# Fitting a nanobody to the chaperone SycE

The starting design is a 119-residue nanobody directed at SycE, a type III secretion chaperone from Parachlamydiaceae.

Target sequence: MLIEKDIKKILNQLAGGDAIDVPFEGSDIRVRFLDDASKLSLTTSIYYGGNYIPSSVRRCLSHKSPFSHPSIRTYLSIDEQQYQIYLNYLGHPDVLNQRQLKDLIEEFAQLAEQWRLYLDEHDKNDLVHVRVK

Starting design: EVQLVESGGGLVKPGGSLRLSCAASGFTFSNYASAWFRQAPGKEREFVSKIDSKGSISYADSVKGRFTISRDNAKNSLYLQMNSLRAEDTAVYYCARYVLVDDVLRMIWGQGTLVTVSS

The two are predicted to dock like this:
């Protein structure tokens, strides 16, 4: 649970232009404004393949989210060199108060966990159905 | 209470130079990231340059090498030196920053200063 002191620290670091790594409920969420200073970014890893990303997992990254009615819009990105898939949020807040930032981080973390469970489930399905080379 | 006021815009020929200023009141620049944006007629506002609280600087690719951001903390002021001006630099230029007041992060904008680059 994020407490008021944690949220105030994050807001102060953002105002100074700093990126912050926020550990929250199994996620390590990077919070920052991008180079253009107007865009708030949240990013967290939702899958790590070790030394490759399976085709079954890649198929889950299709154009449509498998989750109904998310209150925030997100997108996925792949780091092919580190074998990681990230969940990303990008917003343009004119005003950001403690409650808004807290709610955003909590909802982002919840959605990230849904993605992890979904991808992990399909990774197991791929391993069960993959032909022996 | 917190205000940003730009100045230094005007008409200049291609290849010329201008220096924009942004005076701040109600807070110090050294505690916050500050930026320049611009908006050409009929286009969306775009990022030009940023300087953060630690002095780290970034530029949009379109202005790199021609524009220089700086600040003077004693005068509570932000500057943009614009050299080798081109017609596509014509825009209203805005000073902007995120500020934290009573635990609310706000984007504060100046009213803008017009730069026209024309022969």
């Amino acid at each position: 649970m994020l407490i008021e002191k944690d949220i105030k620290k994050i807001l102060n670091q953002l105002a100074g232009g700093d990126a912050i790594d926020v550990p929250f409920e199994g996620s390590d969420i990077r919070v920052r404004f991008l180079d253009d200073a107007s865009k708030l970014s949240l990013t967290t890893s939702i899958y790590y393949g070790g030394n490759y990303i399976p085709s079954s997992v890649r198929r889950c990254l299709s154009h449509k989210s498998p989750f109904s009615h998310p209150s925030i819009r997100t997108y996925l990105s792949i780091d092919e060199q580190q074998y990681q898939i990230y969940l990303n949020y990008l917003g343009h807040p004119d005003v950001l108060n403690q409650r808004q930032l807290k709610d955003l981080i909590e909802e982002f973390a919840q959605l990230a966990e849904q993605w992890r469970l979904y991808l992990d489930e399909h990774d197991k399905n791929d391993l069960v159905h993959v032909r022996v080379k | 209470e917190v205000q940003l006021v730009e100045s230094g815009g005007g008409l200049v020929k291609p290849g010329g130079s201008l220096r924009l200023s942004c005076a701040a009141s109600g807070f110090t620049f050294s505690n916050y990231a500050s930026a320049w944006f611009r908006q050409a007629p009929g286009k969306e506002r775009e990022f030009v340059s940023k300087i953060d609280s630690k002095g780290s600087i970034s530029y949009a690719d379109s202005v790199k090498g021609r524009f220089t951001i700086s600040r003077d903390n004693a005068k509570n002021s932000l500057y943009l030196q614009m050299n080798s001006l081109r017609a596509e630099d014509t825009a209203v230029y805005y000073c902007a920053r995120y500020v934290l007041v009573d635990d609310v992060l706000r984007m504060i904008w100046g009213q803008g200063t017009l730069v026209t680059v024309s022969s």

All structures and binding outcomes here are computed, not measured. Residues are numbered sequentially along each chain, without an antibody numbering scheme.

The nanobody rests on SycE with all three complementarity-determining regions (CDRs). In CDR1, Y32 and A33 meet target A15 near the end of a helix. In CDR2, S53 hydrogen-bonds to target G16, and K54 forms a salt bridge with target D18. Framework residues F37 and F47 lie against the target loop carrying D35 and D36. CDR3 reaches across the target's K8–A15 helical stretch, its strand residue F33 and its P93–Q98 segment.

## Round 1: S58R + D103I

S58R + D103I is worth a look, because it is predicted to impair binding. In the starting design, S58 only grazes target D35, while D103 forms a salt bridge with target K8 and a hydrogen bond to target Q98. The variant cannot be placed reliably, so its contacts are unknown, and neither change can be blamed alone. The starting design stays.

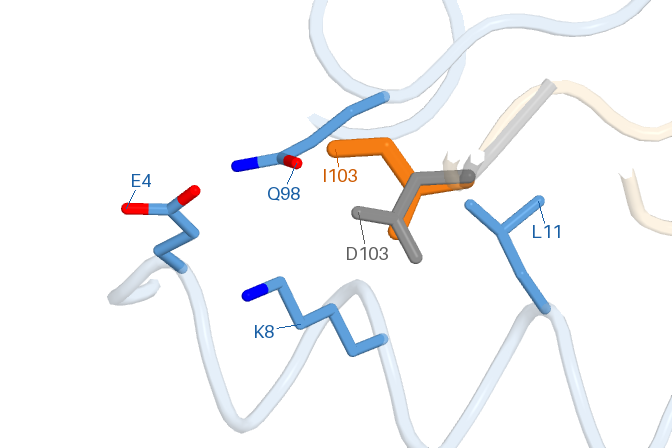
D103I among target E4, K8, L11 and Q98, with the old side chain gray, the new one orange and target residues blue. These views use one predicted model apiece and draw its polar contacts as dashes; only those that persist from model to model count as bonds in the text.

## Round 2: N31S

Relative to the best design so far, N31S leaves the predicted interaction about as strong as before. Asparagine and serine at this CDR1 position both merely brush target A15 and G16, so there is probably little to gain or lose. Binder Y98 and M107 pick up contact with target A37, without evident benefit. N31 is retained.

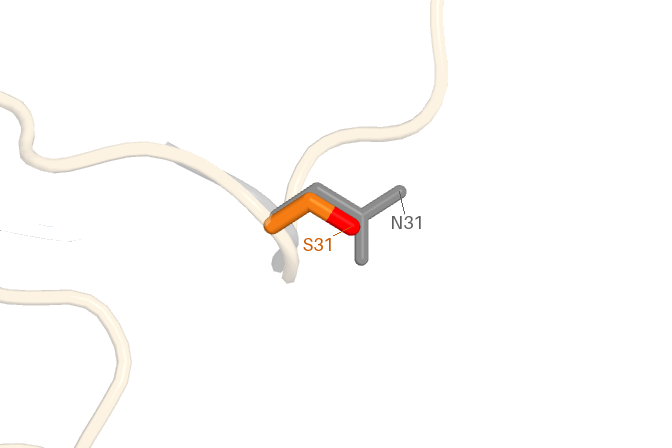
N31S, with no target residue near enough to be drawn.

## Round 3: L105K

For L105K, the computed outcome is strongly negative for binding. Binder L105 nestles against target A15, F33 and L96, and its backbone hydrogen-bonds to that of L96. The lysine variant finds no dependable pose. A likely reason is the cost of moving a charged group out of water and into this nonpolar patch. Leucine stays.

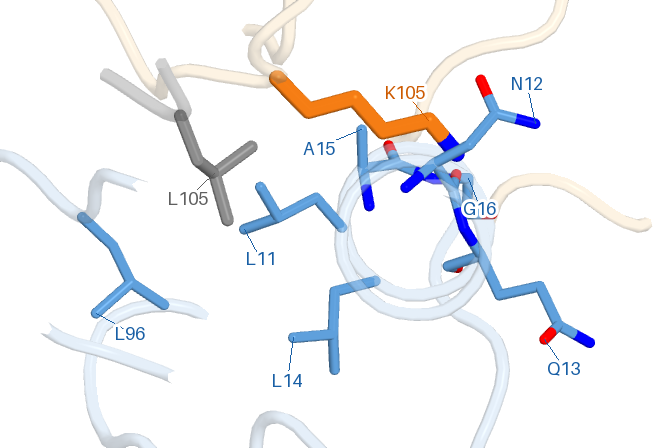
L105K laid onto the earlier design's pose, beside target L11 through G16 and L96.

## Round 4: A33G + D52E

There is reason to expect that A33G + D52E makes binding weaker. Beforehand, binder A33 shares a backbone hydrogen bond with target A15, and D52 skims target G16 and G17. Afterward, the nanobody's placement is uncertain. Glycine may loosen CDR1, or the longer glutamate may approach the like charge of target D18, but the pair cannot separate these possibilities. Both changes are dropped.

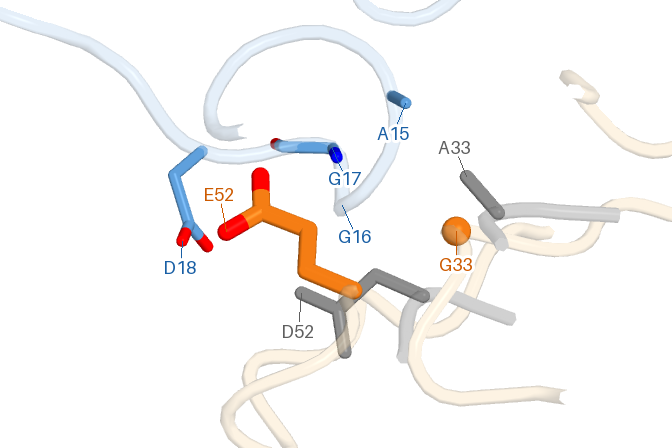
A33G + D52E beside target A15, G16, G17 and D18.

## Round 5: D103Y

The takeaway for D103Y is that predicted binding improves. Tyrosine gives up the salt bridge to target K8 and the hydrogen bond to target Q98, yet still lies against both residues. Binder M107 also gains contact with target A37. An exposed salt bridge often contributes little because water competes for both charges, and a broad ring may do more by covering the methylene groups of lysine and glutamine. D103Y is carried forward.

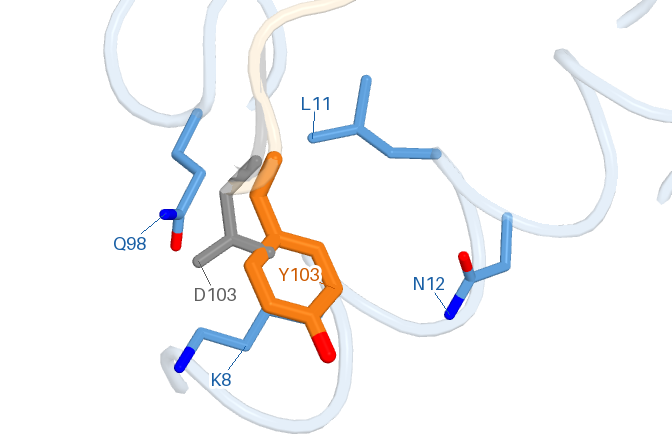
D103Y among target K8, L11, N12 and Q98.

## Round 6: Y103Q + L105I

Y103Q + L105I deserves attention, because it greatly impairs modelled binding. The pair removes the ring beside target K8 and Q98 and reshapes the side chain facing target A15, F33 and L96. No trustworthy pose results. Isoleucine is nonpolar but branches nearer the backbone than leucine, so it may fit poorly, though its share of the loss is unknown. Neither change is kept.

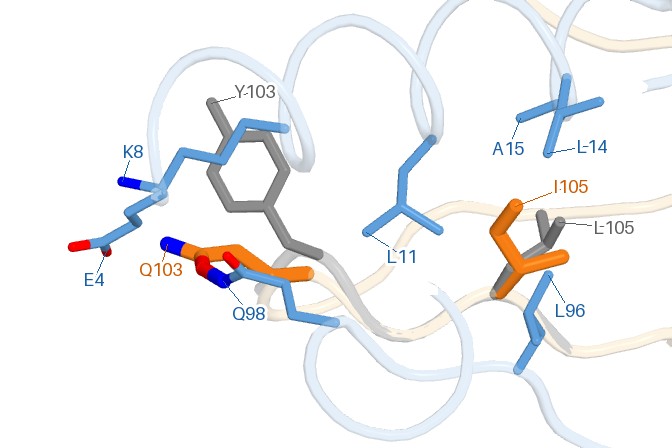
Y103Q + L105I with target K8, L11, L14, A15, L96 and Q98 nearby.

## Round 7: R106W

Compared with the best design so far, R106W makes the predicted interaction weaker. Arginine and tryptophan at this CDR3 position both lean on target V95, so the contacts do not explain the loss. One possibility is that arginine's positive charge suits nearby target D94, even without a salt bridge. R106 remains.

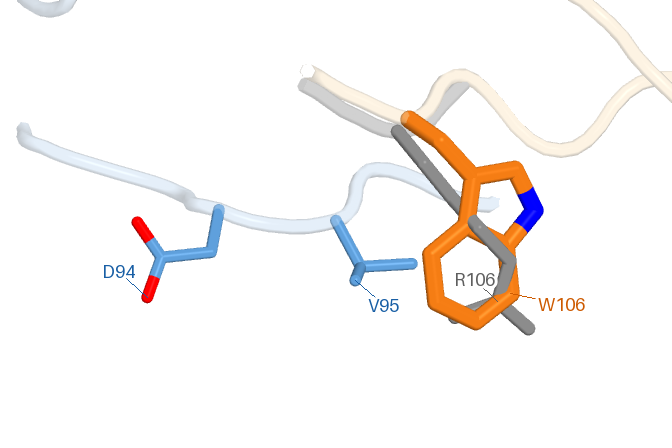
R106W beside target D94 and V95.

## Round 8: Y32N + A33L

Computed against the best design so far, Y32N + A33L comes out positive for binding. Binder N32 touches target A15 as tyrosine does, and L33 preserves the backbone hydrogen bond to that residue. The leucine also reaches target G17 and F33, which alanine does not. Added nonpolar packing is a plausible source of the gain, although this round isolates neither CDR1 change. Both join Y103 in the design.

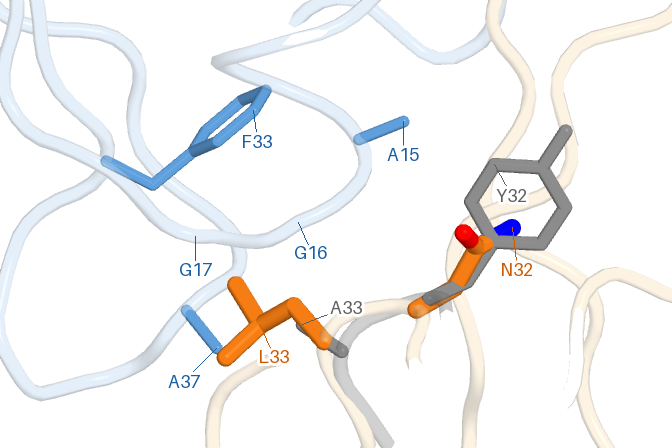
Y32N + A33L facing target A15, G16, G17, F33 and A37.

## Round 9: Y103Q

Y103Q can be expected to weaken binding. Glutamine still meets target K8 and Q98, but binder L100 loses a contact with target A15 that it has in the best design so far. Since aspartate and glutamine both fare worse than tyrosine, the aromatic surface seems to matter more than simply removing a negative charge. Y103 stays.

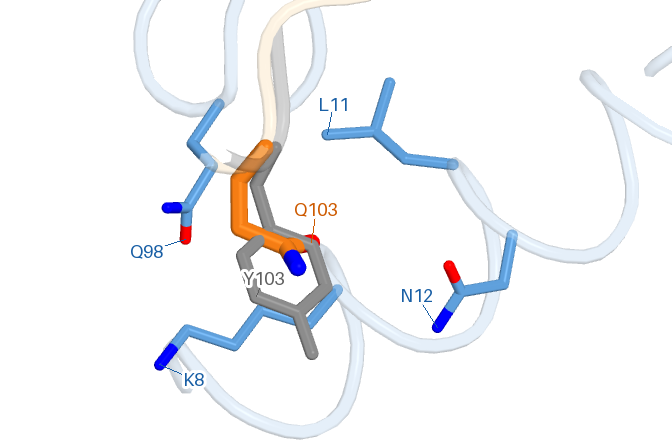
Y103Q among target K8, L11, N12 and Q98.

## Round 10: L33N

For L33N, the prediction is that binding deteriorates. Asparagine keeps the backbone hydrogen bond to target A15 and the contact with G17, but no longer touches target F33. Binder N32 also slips off target A15, while binder F37 gains contact with target A37. Asparagine resembles leucine in outline, which suggests that its polar amide is a poorer partner for the phenyl ring. L33 is retained.

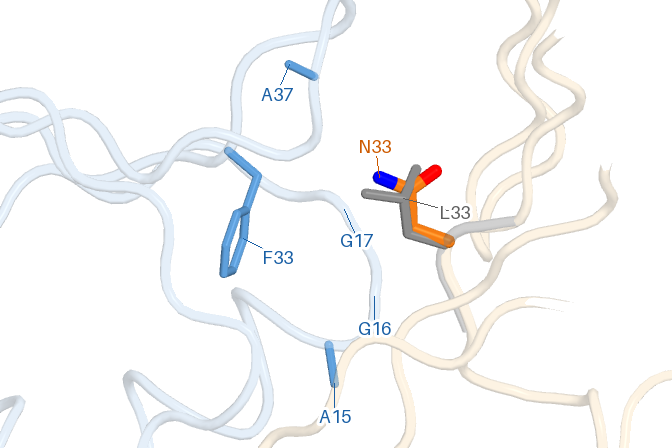
L33N facing target A15, G16, G17, F33 and A37.

## Round 11: S53Y + V104S

S53Y + V104S merits a look, because it is predicted to impair binding severely. Binder Y53 keeps the backbone pairing with target G16 and adds packing and a hydrogen bond to target D18, but serine's side-chain hydrogen bond to the G16 backbone disappears. In CDR3, S104 touches target N97 as valine does. Elsewhere, binder L100 and M107 lose contact with target A15 and A37, respectively. Either change could be unsettling the fit, and both are discarded.

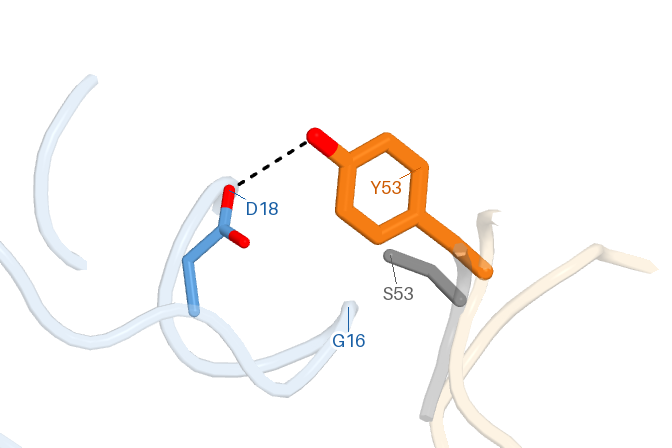
S53Y beside target G16 and D18.

## Round 12: V99D

Relative to the best design so far, V99D makes the modelled interaction stronger. Neither valine nor aspartate at this CDR3 position touches the target consistently, so direct contacts offer no explanation. An effect on loop shape or overall charge is conceivable. V99D is carried forward with N32, L33 and Y103.

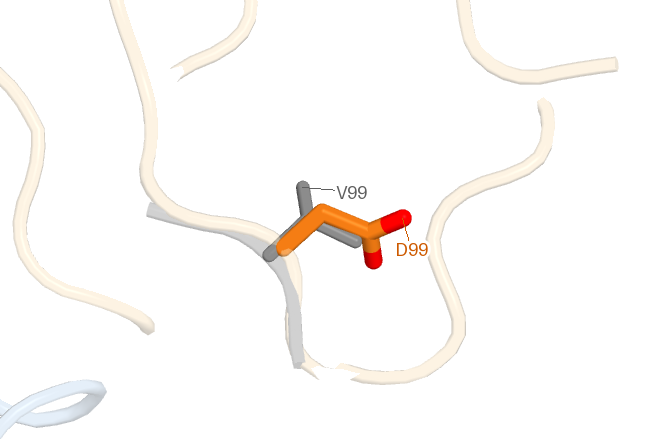
V99D, with no target residue close enough to appear.

## Round 13: L33H

The computed outcome of L33H is sharply negative for binding. Histidine still touches target G17, but loses both the packing against target F33 and the backbone hydrogen bond to A15. Binder N32 also leaves target A15, and a backbone hydrogen bond gained between binder M107 and target D94 does not compensate. The rigid, polar ring probably displaces CDR1, which would explain a larger loss than with asparagine. Leucine stays.

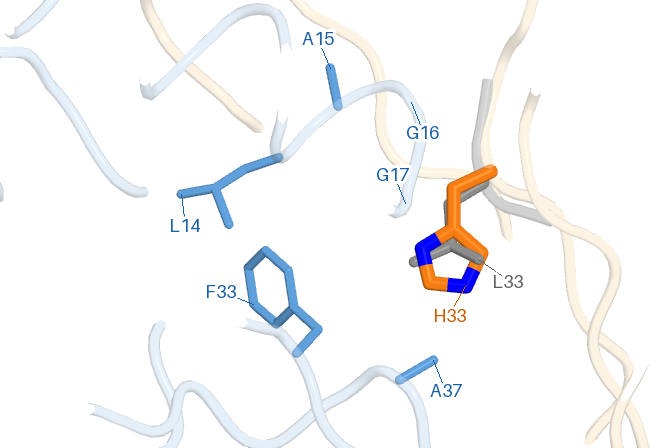
L33H among target L14, A15, G16, G17, F33 and A37.

## Round 14: S53G + Y98R

There are grounds to expect weaker binding from S53G + Y98R. Glycine preserves the backbone pairing with target G16 but lacks serine's packing and side-chain hydrogen bond. Binder Y98 at this stage lies against target F33 and hydrogen-bonds to the backbone of A37; arginine does the same and also reaches target A15. The cost may come from the missing serine hydroxyl, a charge beside nonpolar residues, or both. Neither change is adopted.

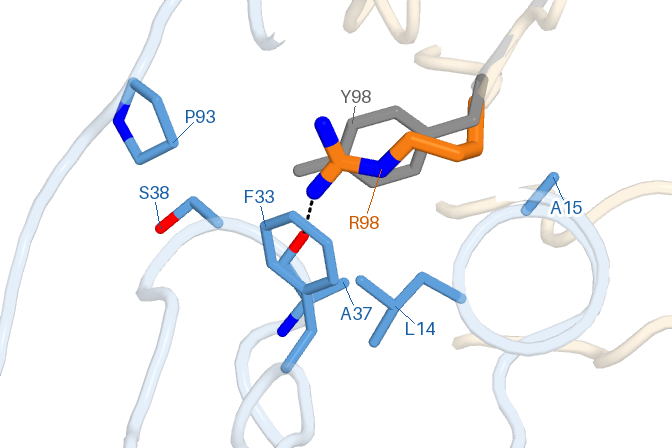
Y98R among target L14, A15, F33, A37, S38 and P93.

## Round 15: R106L

The takeaway for R106L is that predicted binding deteriorates greatly. Leucine maintains the contact with target V95, so again the contacts leave the loss unexplained. With both tryptophan and leucine falling short, arginine's charge or flexible reach appears to supply something that nonpolar bulk does not. R106 is kept.

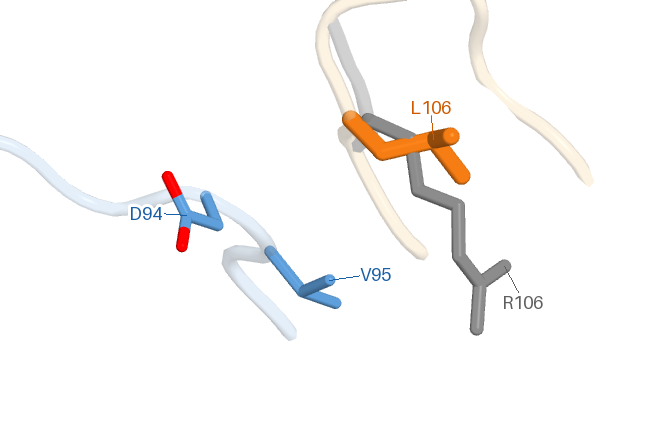
R106L beside target D94 and V95.

## The best design and what the target favors

The best design of the series carries Y32N + A33L + V99D + D103Y. It has a well-defined modelled interface and is predicted to bind far better than the starting design.

Final design: EVQLVESGGGLVKPGGSLRLSCAASGFTFSNNLSAWFRQAPGKEREFVSKIDSKGSISYADSVKGRFTISRDNAKNSLYLQMNSLRAEDTAVYYCARYDLVDYVLRMIWGQGTLVTVSS

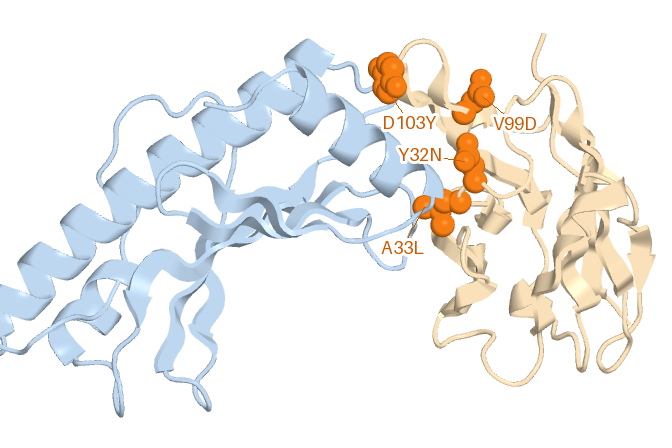
The whole final complex, with SycE pale blue, the nanobody pale orange and the side chains that differ from the start as orange spheres.

The predictions favor a binder that covers target A15, F33 and L96 with well-fitting nonpolar side chains. Leucines at binder positions 33 and 105 do this while their backbones hydrogen-bond to the target, and Y98 and L100 extend the packing. They also favor tyrosine at binder position 103, against target K8 and Q98, and arginine at 106, beside target V95. Aspartate is preferred to valine at binder position 99, for reasons the contacts do not reveal.

Around this center, the favored design keeps S53 hydrogen-bonded to target G16 and V104 against target N97, although these positions, like 98, are varied only in pairs. The salt bridge from binder K54 to target D18 and the framework contacts of F37, F47 and K50 with target L34–D36 complete the modelled surface, but their importance is untested.

The predictions argue against asparagine or histidine at binder position 33, lysine at 105, aspartate or glutamine at 103, and hydrophobic replacements at 106. Several of these substitutes touch the same target residues as the favored side chain, so preserving a contact is not enough to preserve predicted binding.